# Reading an arginine-rich surface: a nanobody against a monooxygenase-family protein

The target is an antibiotic biosynthesis monooxygenase family protein from Streptacidiphilus. The site poses a mixed chemical problem. Its helices and strands offer several positively charged arginines, but also greasy leucines and methionines, a few acids, and polar side chains such as glutamine and asparagine. A binder must answer the charge without neglecting the grease beside it.

The binder is a nanobody, a single antibody domain that reaches its target mainly through three loops, CDR1, CDR2 and CDR3. No laboratory test stands behind this account: the structures and all effects on binding are computed predictions.

Residues are numbered straight along each chain, not by an antibody scheme.

Target sequence: MTAVDSAADAGLVRVLLRMEVRPGTEADFEQTWLEIGRRIAEQPANLGQQLVRSTTDPHVYFVVTDWADETSFRTFELSAPHQENRAALNRFRVAGEMTVTRLVHRLEVAS

Starting binder sequence: EVKLVESGGGLVQPGGSLRLSCAASGSTSDIVQMGWYRQTPGKQRDLVADINSKGYINYGDSVKGRFTISRDNTKNTVYLQMNSLKPEDTAVYYCYGETHGWRMYWGQGTQVTVSS

Predicted complex (target, then binder):
């Protein structure tokens, strides 16, 4: 897909969240994240989510979430359900850092 | 950087009350949640209560109905009113703050002891 979809790309927000997870809790963290992610996916503005794990530091994960626009993300961010999500993940987390970005280009490789 | 300073801990009899305070200073405009965790020796920190910038409140199950959290945004301060205290509430209570960016800050902790 080499063409930019103006509706899908316009205002698209990608949230990049780095988390360091307490050693020994990785499996429980992954399960908890998955349960939370299924609930977040019910948000109309959520366009997708991924949990990825560093290949060099097995305690480091990145959460990638895509949102239709920043206003929708920020509204969700301050919601009561997400406050509970943060609390549920905080027991596993030793550090975190989030960056909110806007999609500029996406190049797809045809098979 | 955010600095958190808590106060108000101490020794109290069962059924008594205490009020904890935590003041945040520094780069506080990015704080999205403030609250309290507690820890007993040999256990993980457990959520007691937190409150976000929209005023939504979340309590740990064991303290619902007995503890009340409130926030004064003009002073960047949160308060924890602890009523009907029980021996199992004995712990070190830590103030925490969390930024929009998922960075957490912790106070030094204040001891609460409920003893007959």

Each trial alters the incumbent, the best design so far. Try to guess each answer before reading it.

## The second and third loops against helix and strand

Q: In trial 1, what do Asp50 to Glu and Ser53 to Thr do, both in CDR2?

A: Computed binding goes down, and the incumbent stays. Asp50 hydrogen-bonds to the target's Gln83 through both its side chain and its backbone; Glu50 loses both and only grazes Ala87. Thr53 gives up a slight touch on Leu78. The longer acid may simply fit less well, though the two substitutions can't be separated.

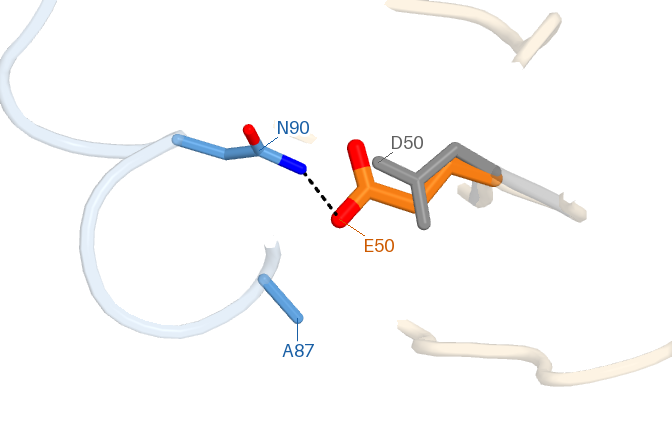
Asp50 to Glu, with the old side chain gray, the new one orange and the target's Ala87 and Asn90 blue; the old binder is laid onto the new pose. Here and below, any dashes link polar atoms that lie close in one sampled model; some don't hold up in repeat predictions, and the text doesn't count them.

Q: Trial 2 combines Ser53 to Met in CDR2 with Glu98 to Asp and Thr99 to Ser in CDR3. Which way does it go?

A: Computed binding goes up, and all three substitutions are carried forward. Met53 now rests against the target's Leu78, a greasy match that probably helps. Asp98 keeps the salt bridges to Arg86 and Arg93 but drops a hydrogen bond to Asn90, while Ser99 keeps its backbone hydrogen bond to Arg86. The credit belongs to the set.

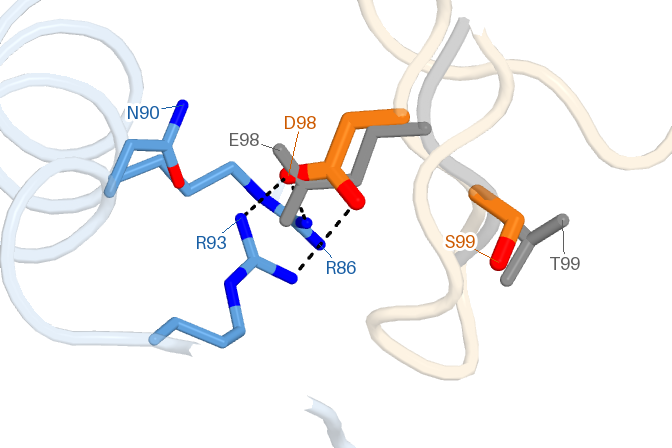
Glu98 to Asp and Thr99 to Ser, near the target's Arg86, Asn90 and Arg93.

Q: Trial 3 tests two CDR3 neighbors, His100 to Lys and Gly101 to Ser. What follows?

A: Computed binding goes down, so neither is kept. His100 hydrogen-bonds to the target's Glu77, whereas Lys100 makes only a glancing contact there, despite its opposite charge. Ser101 preserves the backbone-to-backbone hydrogen bond with Met98. Binder residues Val32, Gln33 and Tyr37 also lose contacts, and which substitution is to blame stays open.

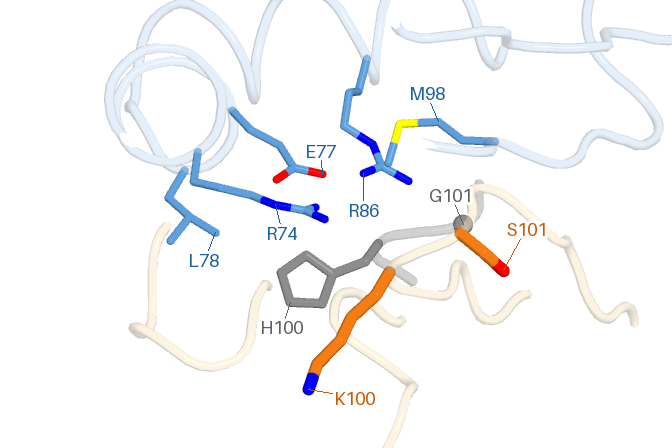
His100 to Lys and Gly101 to Ser, with the target's Arg74, Glu77, Leu78, Arg86 and Met98.

Q: Trial 4 pairs Lys54 to Tyr in CDR2 with Gly101 to Ser again. Does an aromatic ring pay here?

A: Computed binding goes down in this pairing, and the incumbent stays. Yet Tyr54 touches more than Lys54 did: it reaches the target's Ser79, Ala80 and Gln83 as well as Leu78, and hydrogen-bonds to Leu78's backbone. Ser101 again keeps its bond to Met98. Val32 and Gln33 lose their contacts with Leu78 and Arg86, but the contacts as a whole don't clearly explain the drop.

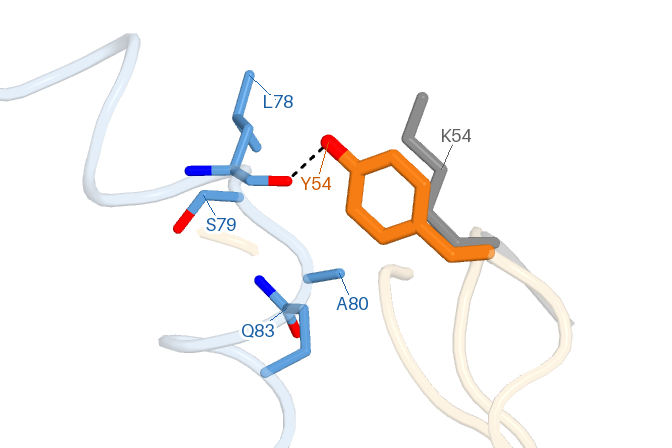
Lys54 to Tyr beside the target's Leu78, Ser79, Ala80 and Gln83, with the old binder laid onto the new pose.

## The third loop among the arginines

Q: Trial 5 changes three CDR3 residues: Tyr96 to Gln, Asp98 to Pro and Arg103 to Gln. How does the loop cope?

A: Computed binding goes down sharply, and none is kept. The model no longer settles on a reliable placement, so there are no new contacts to read. In the incumbent, Asp98 forms salt bridges with the target's Arg86 and Arg93, while Tyr96 and Arg103 make only light contacts. Loss of the negative charge at 98 is a likely contributor, not a proven one.

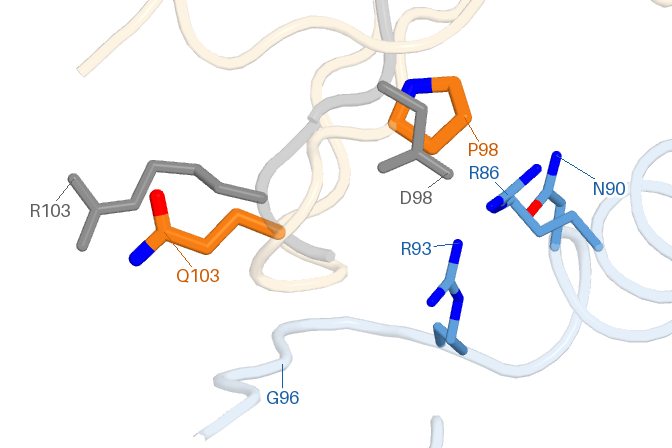
Asp98 to Pro and Arg103 to Gln, near the target's Arg86, Asn90, Arg93 and Gly96.

Q: Trial 6 keeps an acid at 98 with Asp98 to Glu, and adds Ser99 to Gln and Trp102 to Tyr. Is that enough?

A: No: computed binding falls a long way, and the incumbent stands. Glu98 holds Arg93 but not Arg86, and Gln99 has no lasting contact. Trp102 spreads over the target's Leu17, Arg86, Leu89, Arg93, Gly96 and Met98; Tyr102 keeps only Leu17, Gly96 and Met98, and loses the backbone hydrogen bond to Arg93. The smaller ring probably covers less of this surface, but three changes share the loss.

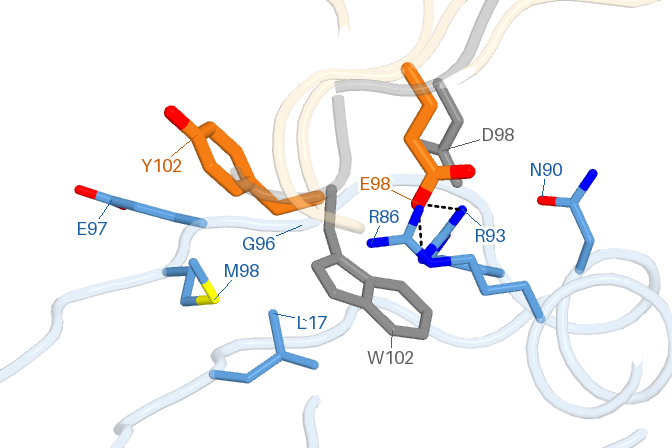
Trp102 to Tyr and Asp98 to Glu, with the target's Leu17, Arg86, Asn90, Arg93, Gly96, Glu97 and Met98.

## From the first loop across to the strand

Q: Trial 7 spans all three loops: Val32 to Thr in CDR1, Asp50 to Arg in CDR2 and Gly101 to Ser in CDR3. What is the result?

A: Computed binding goes down steeply, with no trustworthy pose, and nothing is adopted. At stake are Val32's contact with the target's Leu78, Asp50's hydrogen bonds to Gln83 and Gly101's backbone bond to Met98. Reversing the charge at 50 may be costly beside so many target arginines, but the trial doesn't isolate it.

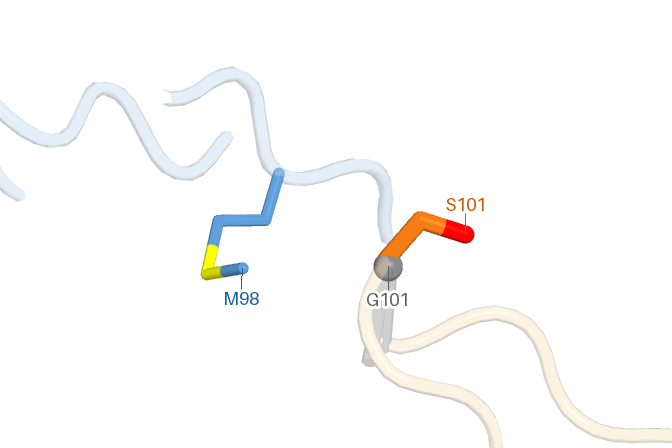
Gly101 to Ser, beside the target's Met98.

Q: In trial 8, how do Lys54 to Ser and Ser99 to Pro fare together?

A: Badly: computed binding goes down by a large margin, and the incumbent remains. Lys54 lies against the target's Leu78, a contact that short Ser54 is poorly sized to replace. Ser99 offers a backbone hydrogen bond to Arg86, which rigid proline may disrupt. With no dependable pose, neither loss can be confirmed.

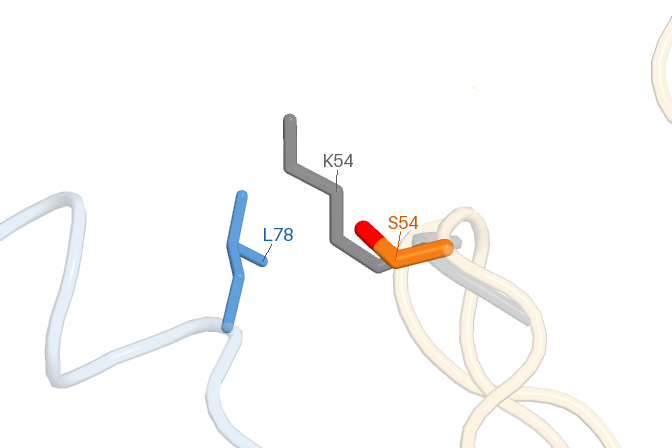
Lys54 to Ser near the target's Leu78, with the variant laid onto the earlier design's pose.

Q: Trial 9 shortens one side chain and lengthens another: Gln33 to Ser in CDR1 and Gly101 to Gln in CDR3. Where does that lead?

A: Computed binding goes down, and both are dropped. Gln33 touches the target's Gln83 and Arg86, while Ser33 reaches nothing steadily. Gln101 keeps the backbone bond to Met98, and Arg103 even gains a salt bridge with Glu97. His100 loses its contact with Glu77, but these mixed changes leave the cause uncertain.

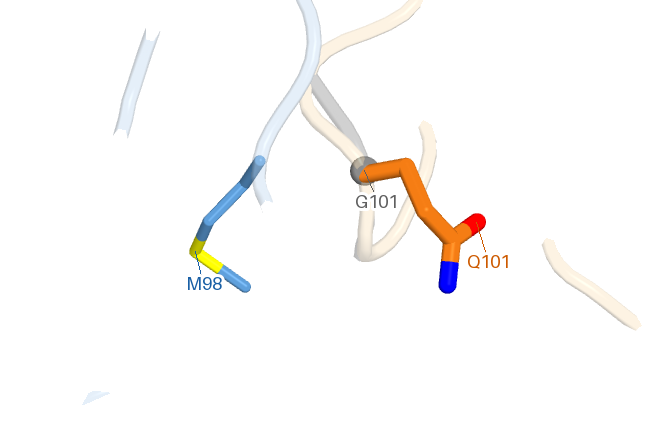
Gly101 to Gln, beside the target's Met98.

Q: Trial 10 joins Tyr56 to Ile in CDR2 with Ser99 to Pro in CDR3. What happens?

A: Computed binding drops heavily, and the incumbent is unchanged. Tyr56 covers the target's Ser79 and Ala80 and makes a backbone hydrogen bond to Gln83; Ser99 has its backbone bond to Arg86. No reliable pose shows what survives. Proline's rigidity is again a plausible problem, but Ile56 changes alongside it.

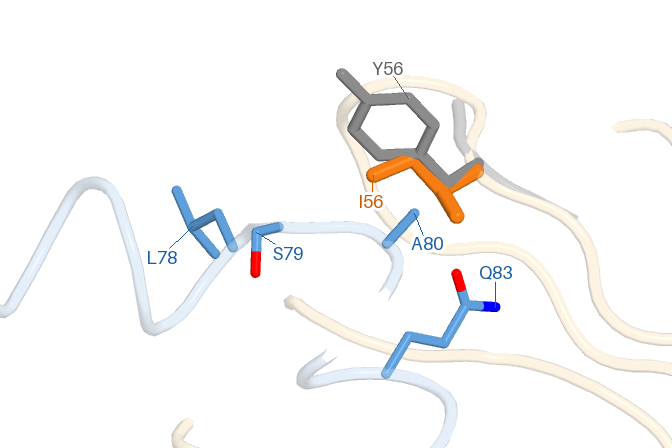
Tyr56 to Ile near the target's Leu78, Ser79, Ala80 and Gln83, with the variant laid onto the earlier design's pose.

Q: Trial 11 brings Lys54 to Glu in CDR2, plus Gly101 to Asn and Arg103 to Tyr in CDR3. Up or down?

A: Down, in computed binding, and none is retained. Glu54 loses Lys54's hold on the target's Leu78, perhaps because a short, charged side chain suits that greasy patch poorly. Asn101 keeps the bond to Met98, and Tyr103 only brushes Gly96. Val32, Gln33 and Tyr37 lose contacts too, so the blame is shared.

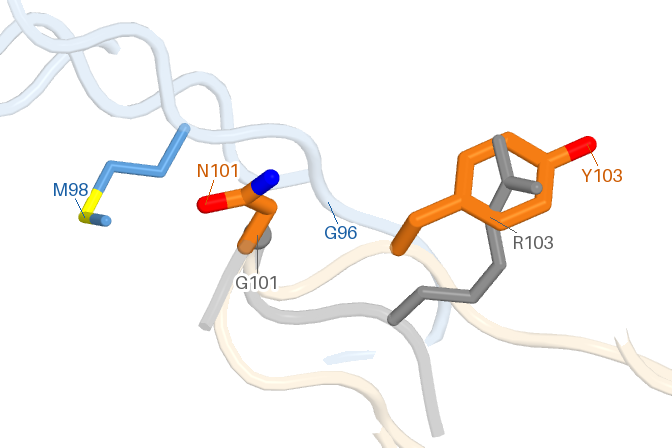
Gly101 to Asn and Arg103 to Tyr, near the target's Gly96 and Met98.

## The second loop along the helix

Q: Trial 12 rewrites three CDR2 positions: Asp50 to Glu, Asn52 to Lys and Tyr56 to Leu. Can the loop absorb this?

A: Computed binding goes down sharply, so the incumbent holds its place. The originals all serve one stretch of the target: Asp50 and Tyr56 bond to Gln83, and Asn52 touches Gln83 while its side chain hydrogen-bonds to Leu78's backbone. Swapping polar groups for a longer, charged one and a greasy one probably weakens that network, though no dependable pose shows how.

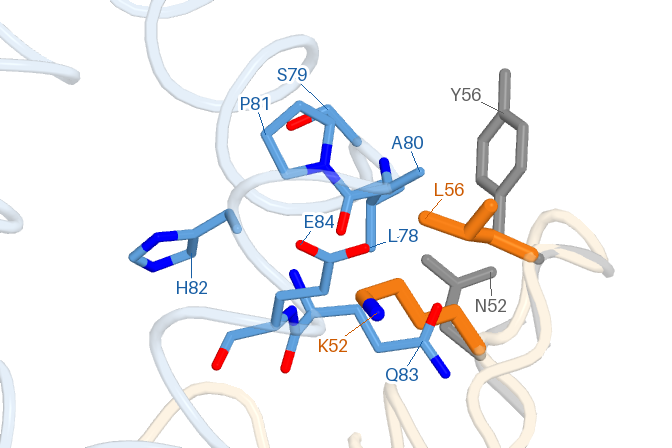
Asn52 to Lys and Tyr56 to Leu near the target's Leu78, Ser79, Ala80, Pro81, His82, Gln83 and Glu84, with the variant laid onto the earlier design's pose.

Q: Trial 13 makes Tyr56 to Gln and Ile57 to Leu in CDR2, and Asp98 to Ile in CDR3. What does the model say?

A: Computed binding plunges, and all three are set aside. Ile57 only skims the target's Gln83, so its change looks minor. Ile98 can't form the salt bridges that Asp98 makes with Arg86 and Arg93, a likely part of the loss. Gln56 also replaces an aromatic contact, and the pose is unreliable.

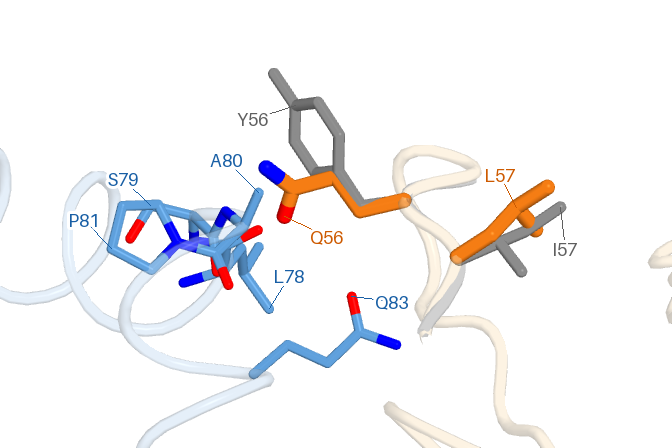
Tyr56 to Gln and Ile57 to Leu near the target's Leu78, Ser79, Ala80, Pro81 and Gln83, with the variant laid onto the earlier design's pose.

Q: Trial 14 reunites Gln33 to Ser, Lys54 to Tyr and His100 to Lys, this time with Gly101 left alone. Does the company matter?

A: Computed binding goes up, and all three are carried forward. The binder shifts on the target. Tyr54 covers Leu78, Ser79, Ala80 and Gln83, and Lys100 lies against Glu77 and Leu78 with a backbone hydrogen bond to Arg86. Opposite charges probably favor Lys100 near Glu77. Ser33 touches nothing steadily, and Asp50 loses its backbone bond to Gln83. Each substitution went down earlier beside a change at Gly101, which hints at that glycine's value without proving it.

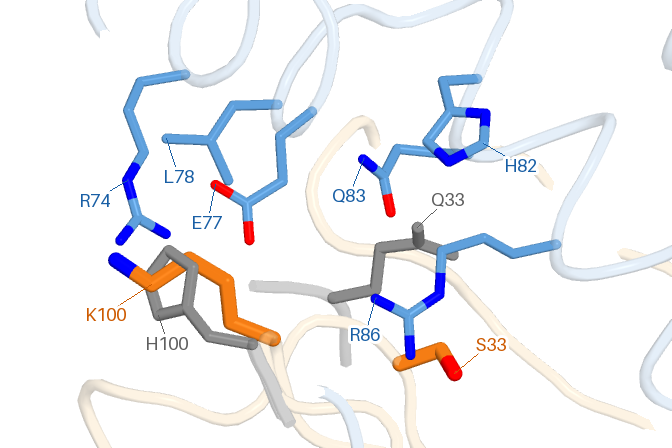
His100 to Lys and Gln33 to Ser, with the target's Arg74, Glu77, Leu78, His82, Gln83 and Arg86.

## The loop edges and the framework

Q: Trial 15 tries Tyr54 to Val and Tyr56 to Phe in CDR2, with Asp98 to Trp in CDR3. How does the shifted design respond?

A: Computed binding goes down greatly, and the incumbent stays. Tyr54's broad contact shrinks to a small side chain's reach, and Tyr56, now against the target's Glu84, loses its polar group. Trp98 can't replace Asp98's salt bridges to Arg86 and Arg93, probably a serious cost, though no single change is isolated.

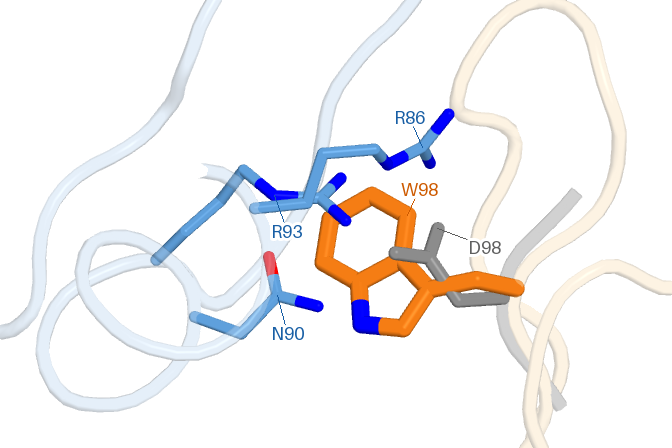
Asp98 to Trp near the target's Arg86, Asn90 and Arg93, with the variant laid onto the earlier design's pose.

Q: In trial 16, what do Val32 to Gln in CDR1 and Lys100 to Tyr and Met104 to His in CDR3 do?

A: Computed binding falls far, and none is adopted. Lys100 sits against the target's Glu77 and Leu78, and Met104 against Asn90, Arg93 and Val94; Val32 has only slight contacts. Tyr100 gives up a positive charge beside Glu77, which may matter, but the pose is too uncertain to tell.

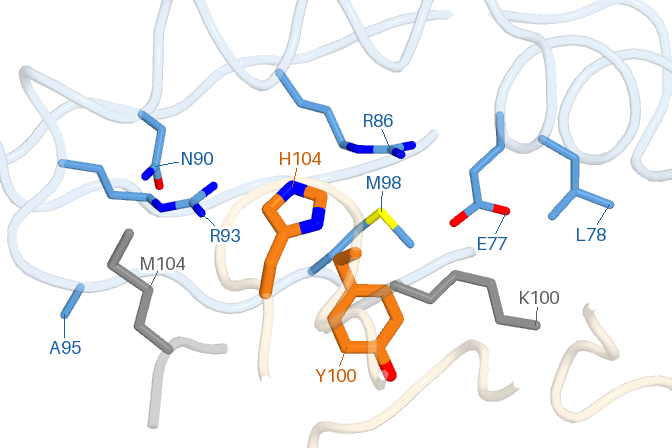
Lys100 to Tyr and Met104 to His, with the target's Glu77, Leu78, Arg86, Asn90, Arg93, Ala95 and Met98.

Q: Trial 17 makes Ser33 to Ala in CDR1, and Met53 to Ile and Tyr56 to Ser in CDR2. Any movement?

A: Computed binding stays about level, so the incumbent is kept. Position 33 is out of contact before and after. Ile53 loses Met53's touch on the target's Gln83, while Ser56 trades Tyr56's contact with Glu84 for a hydrogen bond to it. Gains and losses may roughly cancel.

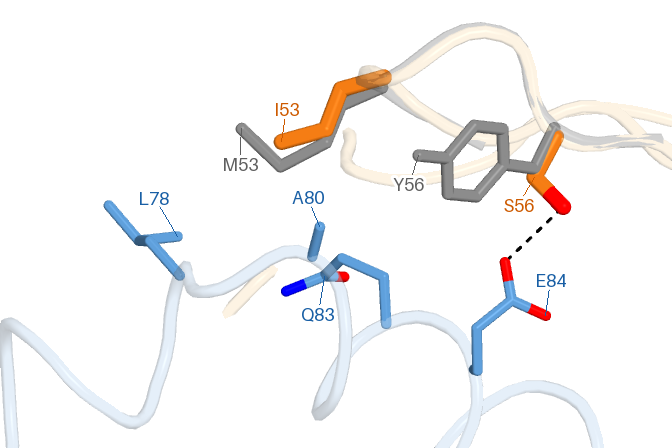
Tyr56 to Ser and Met53 to Ile, near the target's Leu78, Ala80, Gln83 and Glu84.

Q: Trial 18 retains Met53 and combines Met34 to Tyr in CDR1 with Tyr56 to Ser. What now?

A: Computed binding goes up, and both are carried forward. Ser56 again hydrogen-bonds to the target's Glu84, a sound polar match. Tyr34 makes no steady contact, so any effect it has must be indirect. The framework's Trp106 gains contact with Val94 and a hydrogen bond to its backbone. Which substitution earns the rise isn't settled.

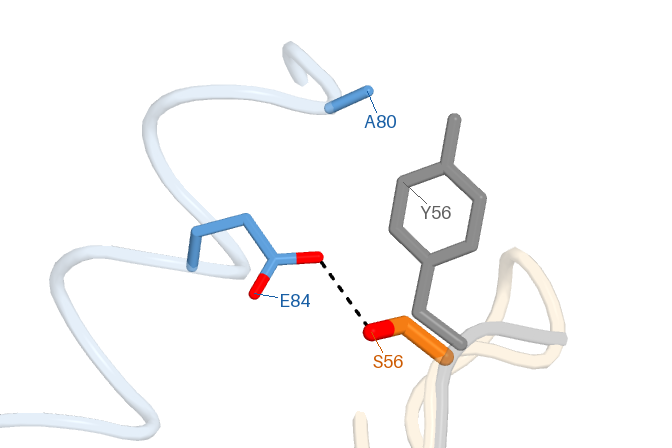
Tyr56 to Ser, near the target's Ala80 and Glu84.

## The complete interface

The design from trial 18 is the overall best, with computed binding far above the start. It carries Ser33, Tyr34, Met53, Tyr54, Ser56, Asp98, Ser99 and Lys100.

Final binder sequence: EVKLVESGGGLVQPGGSLRLSCAASGSTSDIVSYGWYRQTPGKQRDLVADINMYGSINYGDSVKGRFTISRDNTKNTVYLQMNSLKPEDTAVYYCYGDSKGWRMYWGQGTQVTVSS

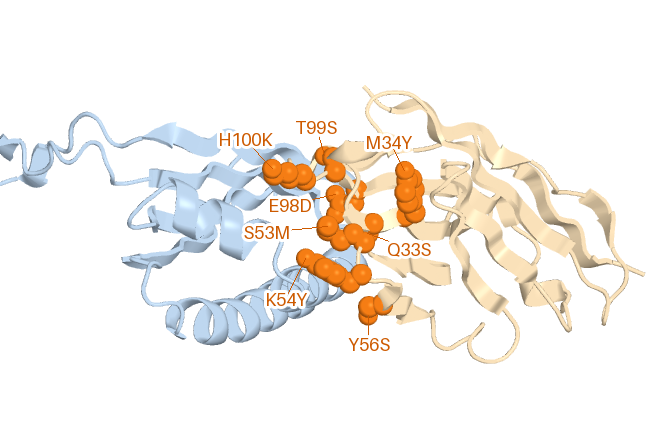
The whole final complex, with the target pale blue, the binder pale orange and the side chains that differ from the start shown as orange spheres.

## What this target wants from a binder

The predictions favor a short acid at binder position 98, facing the target's Arg86 and Arg93. Every set that put an uncharged residue there fell sharply. Glu98 served in the starting design, but returning to it alongside two other changes also failed.

Beside it, they favor the broad aromatic Trp102 over the greasy and arginine-lined patch; only Tyr was tried instead, in company. Small Ser99 suits its backbone bond to Arg86, and both sets with Pro99 did badly. Gly101 is best left alone: no set that changed it rose, even where its bond to Met98 survived.

Along the helix, Tyr54 suits Leu78 through Gln83, and Lys100 suits Glu77, though it also sits near Arg74, a like charge that may cost something. At 56, Ser can bond to Glu84, while Ile, Leu, Gln and Phe appear only in sets that fell sharply. Met53 is a reasonable greasy choice. Asp50 and Asn52 are risky to alter, since every set that did so went down.

Above all, the predictions warn against removing the acid that faces the arginines. Most of these lessons come from substitutions made together, so they are best treated as leads to test one at a time.